Notes on a Minibinder for a Roadblock/LAMTOR2 Domain Protein

The target is a Roadblock/LAMTOR2 domain-containing protein from Candidatus Lokiarchaeota.

Target sequence: MEQIKPYFQVSTEINAINLKIQRILDKYMLGVFIARKGGDILYSKQFQSENTININLMSNFISALSMFGEENIGDIKRIFVEGLNITMNIVSKHDLILTILFRPDMTTDFLDEEIHKGLDMFYEEFSAQIENCRTNQAIYQKFDDKMAILIHSYLVRINAL

Starting binder sequence: MKLIDQLLDIIKEAMQELGKQNKNGSSGKYFVKDVDITLPDDDHEINITLSFIELIIKDDGDVDLTIRFTTPNDDNFDLMALLALAKDLKED

Backbone model:
């Protein structure tokens, strides 16, 4: 089968990892994005080309819920949407929100731990740019290496490879 | 825009009620029956039912939120509901 255009543009050193996850991305995952709590998208990937998701609308929806919760209840660290043919897991850390969209037949075991690691890795690499309010997504595209490693590590952990 | 705002309002009302009724270290479910959300599509309607909202307030005050939907057909509620929400903004 000819799946020769990977979704992530990675360095040569992790090309093998990138190729291994490709089939799982095509089958089970719809997208991932990282946004500011205020809604600005910094990093995004969509995995199934025939399905176009308006991630700006979704980021605004998630931001509105997060801000409402903070003002009225407490700091929302996790939003989980289920019962659809699409599952969303949303985690907030470092005033960033990471959202992952996937099909419901993929397990969610340990997913929160992996998302927290992803937000820590993203913040550690880009804290200067984030704190200076840089919104040009090209700045954050090099996170592809770490995102591919993170997804691979999670898929190994849940025995999906 | 209008459909996503309606959904936000329903969820916010449930969150507010659960926040009033629950303290740190507790959780609650708000069962939302008879709230059907009809998403427009070119040729047909996509219907979803908001089943419940669950709020877990941890000992430190941090919050986990779960939103559970139920669809009339487990195979049919999919990416189209999310695209229909997105489409409302794009048309104007």
């Amino acid at each position: 089968m000819e799946q020769i255009k990977p979704y992530f543009q990675v360095s040569t050193e992790i090309n093998a990892i990138n190729l291994k996850i490709q089939r799982i991305l095509d089958k089970y995952m719809l997208g991932v994005f990282i946004a500011r709590k205020g809604g600005d998208i910094l990093y995004s990937k969509q995995f199934q080309s025939e399905n176009t998701i308006n991630i700006n609308l979704m980021s605004n929806f998630i931001s509105a819920l997060s801000m409402f919760g903070e003002e009225n209840i407490g700091d929302i660290k996790r939003i989980f949407v289920e019962g659809l043919n699409i599952t969303m897991n949303i985690v907030s850390k470092h005033d960033l929100i990471l959202t992952i969209l996937f099909r419901p037949d993929m397990t969610t075991d340990f997913l929160d731990e992996e998302i927290h690691k992803g937000l820590d890795m993203f913040y550690e690499e880009f804290s200067a740019q984030i704190e200076n309010c840089r919104t040009n997504q090209a700045i954050y595209q090099k996170f592809d290496d770490k995102m591919a490693i993170l997804i691979h590590s999670y898929l190994v952990r849940i025995n999906a490879l | 825009m209008k459909l996503i705002d309606q959904l936000l309002d329903i969820i916010k009302e449930a969150m507010q009620e659960l926040g009033k009724q629950n303290k740190n270290g507790s959780s609650g479910k708000y069962f939302v029956k008879d709230v059907d959300i009809t998403l427009p599509d070119d040729d047909h309607e996509i219907n979803i039912t908001l089943s419940f909202i669950e709020l877990i307030i941890k000992d430190d005050g941090d919050v986990d939120l779960t939103i559970r939907f139920t669809t009339p057909n487990d195979d049919n509620f999919d990416l189209m509901a999310l695209l229909a929400l997105a489409k409302d903004l794009k048309e104007d």

Every structure and every effect on binding described here was computed by a structure prediction model and never measured, so treat them all as reasonable guesses.

The first mutant carried one change, L83→F, in the binder's second helix. In the starting design, L83 sat near the target's T52 and I53 but made little of either. The mutant was predicted to bind better, and L83→F was carried forward into a new incumbent. The new F83 packed against the target's L57, M58 and F61, all nonpolar side chains on a helix. The likely reason is size and aromaticity: a phenylalanine ring offers more nonpolar surface than leucine, and here it found nonpolar partners. Nearby, the binder's L79 also picked up a contact with the target's V81.

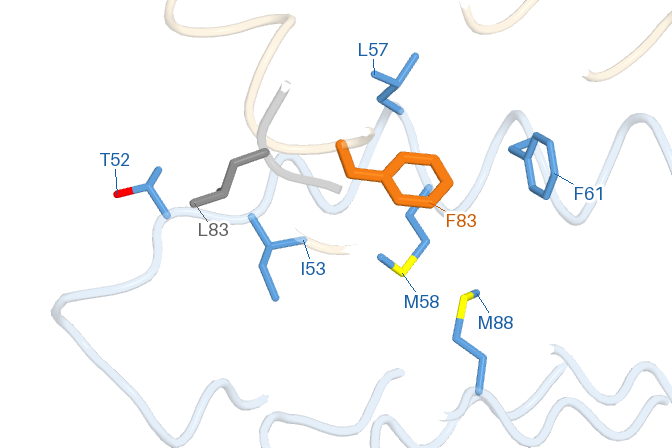
Close-up of L83→F in the binder, with the old side chain in gray, the new one in orange, and the target's T52, I53, L57, M58, F61 and M88 in blue. In every panel, a dashed line is a polar contact in that particular model; only those that persist from model to model count as bonds in the text.

The next mutant combined I11→V in the binder's first helix with L65→G in its third strand. I11 packed on the target's F61 and L65. The binder's own L65 packed on the target's I79, while its backbone hydrogen-bonded with the backbone of the target's R78 and F80. Together the two changes were predicted to be very harmful, so the incumbent stood. V11 kept the target's L65 but lost F61. G65 kept both backbone pairings but, having no side chain, lost I79. Both changes removed nonpolar bulk from the interface, which probably explains the loss, though this mutant cannot say which one mattered more.

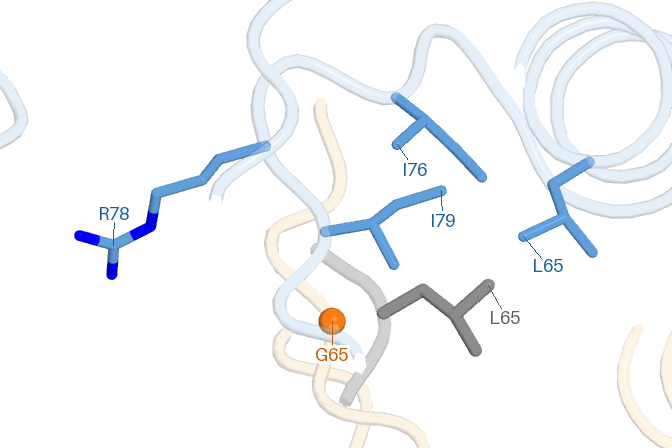
Close-up of L65→G in the binder, with the target's L65, I76, R78 and I79.

Next came Q16→N, near the end of the binder's first helix. Q16 rested against the target's F68. The change was predicted to be harmless, neither helping nor hurting to any real degree, and the incumbent kept its glutamine. N16 still touched F68. Asparagine has the same amide group on a shorter side chain, so a similar result is easy to accept.

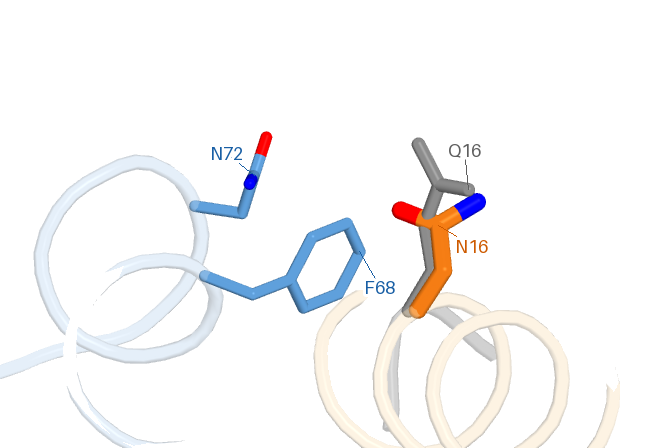
Close-up of Q16→N in the binder, with the target's F68 and N72.

Another mutant paired K12→T in the first helix with F83→K in the second. K12 lay along the target's F68, and F83 held the contacts with L57, M58 and F61 described above. This pair was predicted to destabilize the complex severely, and neither change was kept. T12 came only loosely near the target's F68 and N72, K83 found no lasting partner on the target, and the whole binder settled into a shifted pose. Putting a charged lysine where an aromatic ring had met nonpolar side chains is a plausible cause, but K12→T came along with it, so the blame cannot be assigned.

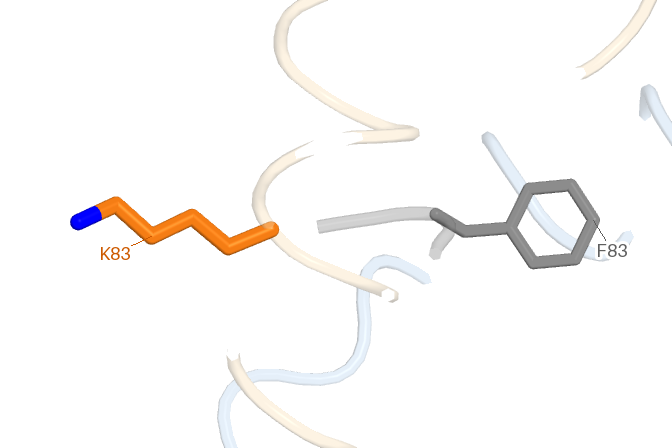
Close-up of F83→K, with the old binder laid onto the new pose and no target residue close enough to be drawn.

Three changes then arrived together: K12→M in the first helix, and T66→E and T70→S in the third strand. K12 touched the target's F68, T66 sat loosely near the target's F80, and T70 had no lasting contact with the target. The mutant was predicted to bind better than the incumbent, and all three changes were carried forward. M12 reached both A64 and F68 on the target, E66 now packed on F80, and S70, like the threonine before it, touched nothing steadily. Elsewhere, F83 gained the target's M88 and V63 gained I73, while L7 lost F61 and L79 lost V81. An uncharged, nonpolar methionine plausibly suits the surface around A64 and F68 better than lysine does, but the three changes were never separated, so the credit stays shared.

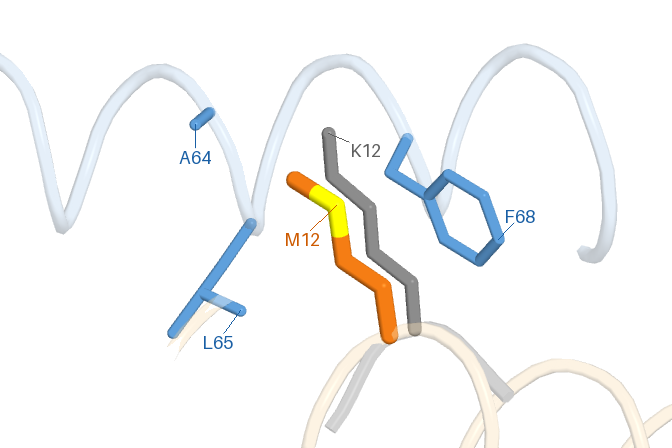
Close-up of K12→M in the binder, with the target's A64, L65 and F68.

I11→F was then tried alone, again in the first helix, where I11 packed on the target's F61 and L65. It was predicted to bind far worse, and I11 stayed. F11 touched the very same two target residues, so a simple list of its contacts does not explain the drop. The neighbors did change: the binder's L8 let go of the target's L65, M12 let go of A64, and F83 let go of M88. One inference is that the larger ring crowded a space that isoleucine filled well, at the expense of the residues around it.

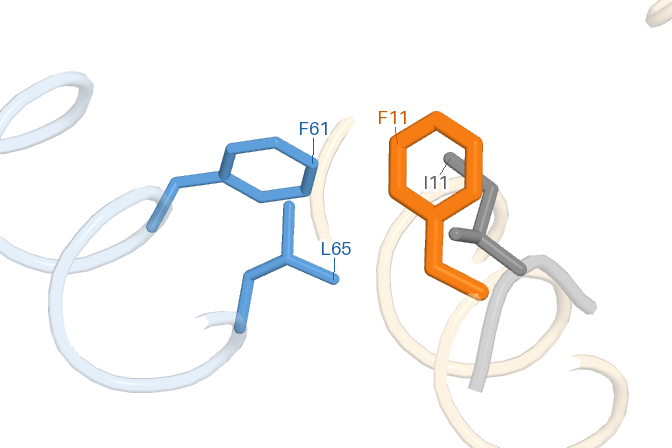
Close-up of I11→F in the binder, with the target's F61 and L65.

The following mutant joined V63→I in the third strand to M80→E in the second helix. V63 packed on the target's I73, G74, D75 and I76, with backbone hydrogen bonds to D75 and K77. M80 packed on the target's L30, N51 and I53. The combination was predicted to be harmful, though not drastically so, and the incumbent was unchanged. I63 touched the same four target residues but kept only the backbone pairing with K77. E80 packed on L30, I53 and I86 and formed a salt bridge with the target's R103, a sensible match of opposite charges. Isoleucine is slightly larger than valine, which may have disturbed the strand pairing, but this mutant alone does not separate the two changes.

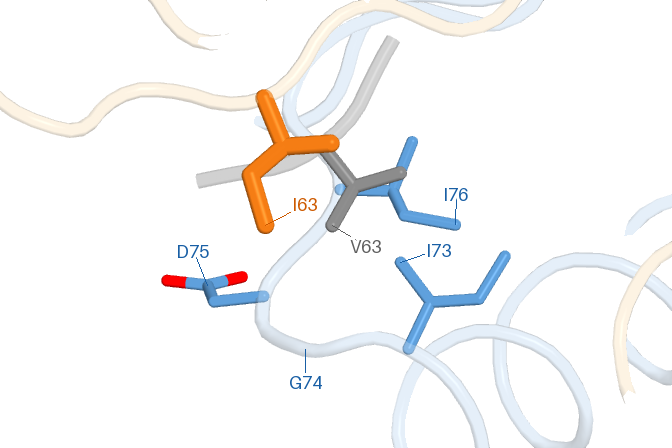
Close-up of V63→I in the binder, with the target's I73, G74, D75 and I76.

M80→E was also made by itself, in the same incumbent, where M80 met the target's L30, N51 and I53. It was predicted to make no real difference, and methionine was retained. E80 packed on I53 and I86 and again formed the salt bridge with R103, while F83 lost its contact with M88. Perhaps the gain in charge pairing roughly paid for the nonpolar contact given up. Set beside the previous mutant, this result suggests that V63→I was the costly partner there, at least when E80 was present.

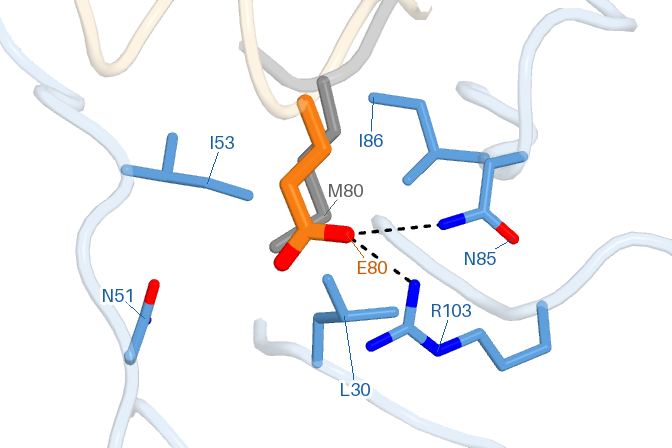
Close-up of M80→E in the binder, with the target's L30, N51, I53, N85, I86 and R103.

The next pair was Y30→E in the first strand and T71→I in the loop after the third strand. Y30 made no lasting contact with the target, whereas T71 packed on the target's L84. The mutant was predicted to bind far worse, and both changes were dropped. The model could not place this binder dependably, so there are no new contacts worth reading, and the old ones do not explain so large a loss. Nor does this mutant show which change was responsible.

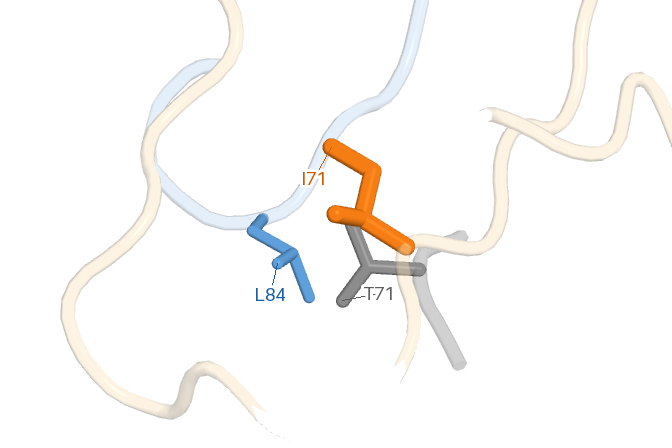
Close-up of T71→I in the binder, with the variant laid onto the earlier design's pose and the target's L84 shown.

L8→A in the first helix was then combined with I67→L in the third strand. L8 packed on the target's F61, A64 and L65. I67 packed on the target's V81, with its backbone paired to F80 and E82. The two changes together were predicted to stabilize the complex, and both joined the incumbent. A8 kept only F61, as its smaller side chain would suggest, while the binder's L7 regained F61. L67 kept the contact with V81 and both backbone pairings. M12 lost A64, and E66 now lay near the target's E82, a pair of like charges. The contacts do not clearly account for the improvement, and the two changes were not tested apart.

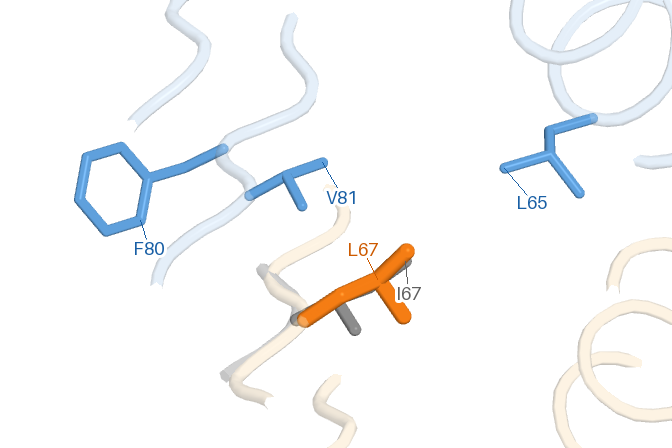
Close-up of I67→L in the binder, with the target's L65, F80 and V81.

Position 67 was changed again, this time by L67→V alone. The incumbent's L67 packed on V81 and paired through its backbone with F80 and E82. The change was predicted to be strongly harmful, so leucine remained. V67 kept the backbone pairing but no longer packed on V81. Valine is smaller than leucine, and the lost nonpolar contact is a reasonable explanation, since both isoleucine and leucine had held it.

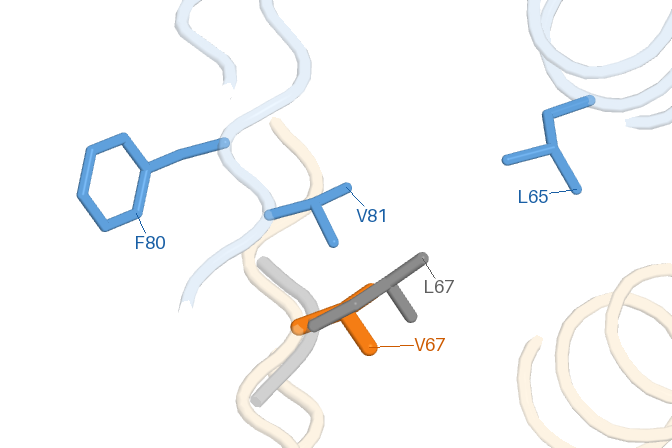
Close-up of L67→V in the binder, with the target's L65, F80 and V81.

Another mutant carried T71→I and D78→S, both in the binder's loops. T71 packed on the target's L84, and D78 on L84 and N85. The prediction was for much weaker binding, and the incumbent held. Once more the model gave no trustworthy placement, so the fate of these contacts is unknown, and the two changes cannot be told apart here.

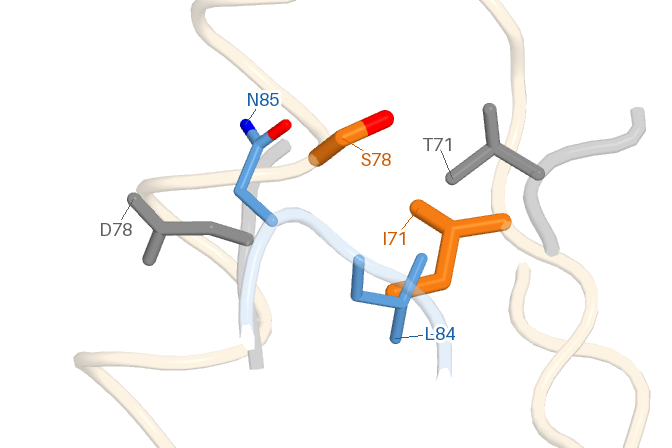
Close-up of T71→I and D78→S in the binder, with the variant laid onto the earlier design's pose and the target's L84 and N85 shown.

T71→I was then made on its own, replacing the threonine that rested on the target's L84. Alone, it was predicted to be severely harmful, and T71 stayed. The pose was again unreliable, and L84 is itself nonpolar, so the contacts do not explain why isoleucine should fail. Isoleucine is bulkier than threonine and lacks its polar hydroxyl, and the loop may tolerate one or both of those differences badly. This result also means that T71→I could by itself account for the losses in the two earlier mutants that contained it.

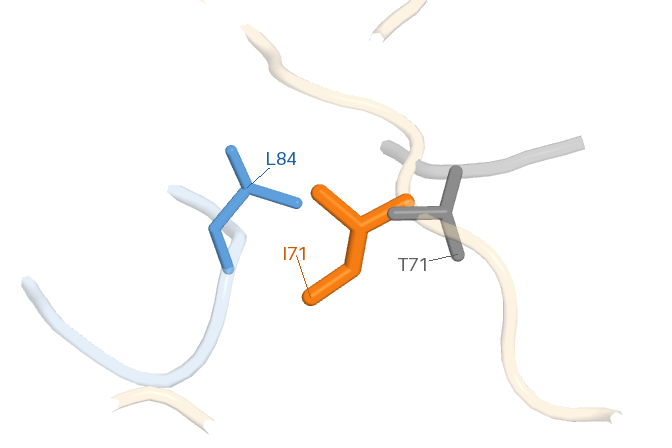
Close-up of T71→I in the binder, with the variant laid onto the earlier design's pose and the target's L84 shown.

The next mutant combined V63→I, L65→A and T71→I. V63 packed on the target's G74 and I76 and paired through its backbone with D75 and K77. The binder's L65 packed on I79 and paired with R78 and F80, and T71 rested on L84. The set was predicted to destabilize the complex badly, and nothing was carried forward. No dependable pose came out. Since T71→I was just as damaging in kind when made alone, this mutant says little about the other two changes.

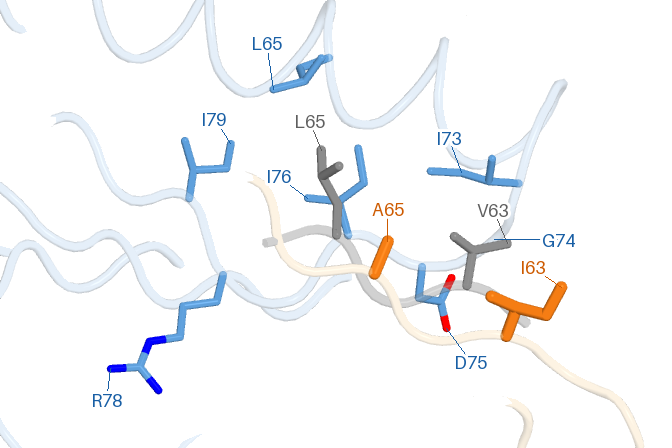
Close-up of V63→I and L65→A in the binder, with the target's L65, I73, G74, D75, I76, R78 and I79.

One further mutant brought together D64→T and L65→A in the third strand and D78→S in the loop before the second helix. D64 packed on the target's R78, L65 held the contacts just described, and D78 touched L84 and N85. The mutant was predicted to bind far worse, and the incumbent was left as it was. The binder moved to a different pose. T64 came only near D75, A65 paired its backbone with D75 and K77 instead of R78 and F80, and S78 kept L84 but lost N85. Contacts from A8, I11 and L55 to the target disappeared as well. Losing the nonpolar bulk of L65 may have loosened the strand's position, but three changes were made at once, so this remains a guess.

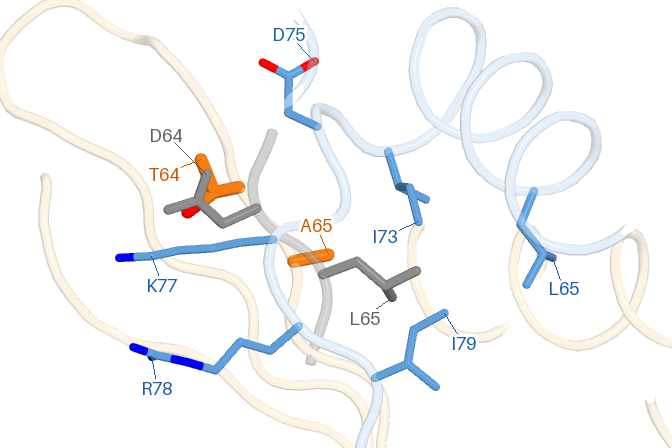
Close-up of D64→T and L65→A in the binder, with the target's L65, I73, D75, K77, R78 and I79.

The best design overall was therefore the incumbent carrying L8→A, K12→M, T66→E, I67→L, T70→S and L83→F, and it was predicted to bind far better than the starting design.

Final binder sequence: MKLIDQLADIIMEAMQELGKQNKNGSSGKYFVKDVDITLPDDDHEINITLSFIELIIKDDGDVDLELRFSTPNDDNFDLMALFALAKDLKED

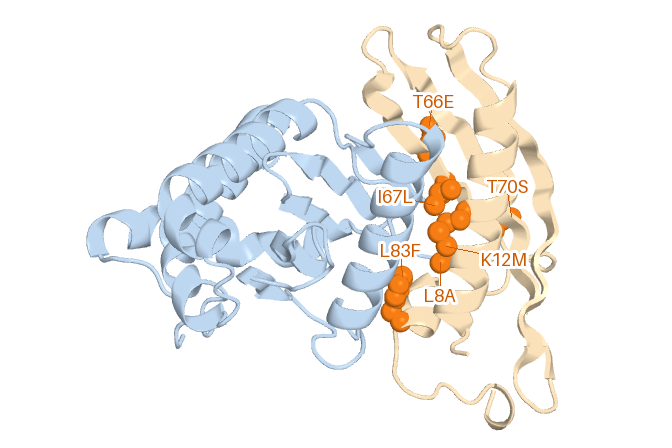
The whole final complex, with the target in pale blue, the binder in pale orange, and the side chains that differ from the start as orange spheres.

What does this target want from a binder? The predictions favor nonpolar side chains facing its helix around L57, M58, F61, A64, L65 and F68. At position 83, phenylalanine did better than leucine; lysine appeared only in a failed pair. At position 11, isoleucine is favored: phenylalanine alone was much worse, and valine failed in company with L65→G. Methionine at 12 looks suitable, though its gain was shared with other changes. Position 16 accepted glutamine or asparagine, and position 80 methionine or glutamate.

Along the target's strand from R78 to E82, the predictions favor a binder strand that keeps its backbone pairing and presents nonpolar side chains to I79 and V81. Leucine is the choice at 67, where valine was far worse. Leucine is also the safer choice at 65, although glycine and alanine were tried there only alongside other changes. Valine is preferred at 63, with isoleucine under suspicion rather than proven harmful. In the loop facing L84, keep threonine at 71, because isoleucine there was damaging even alone. Avoid trimming nonpolar contacts along the strand, avoid assuming that a larger side chain is a better one, and test changes singly whenever you want to know which of them did the work.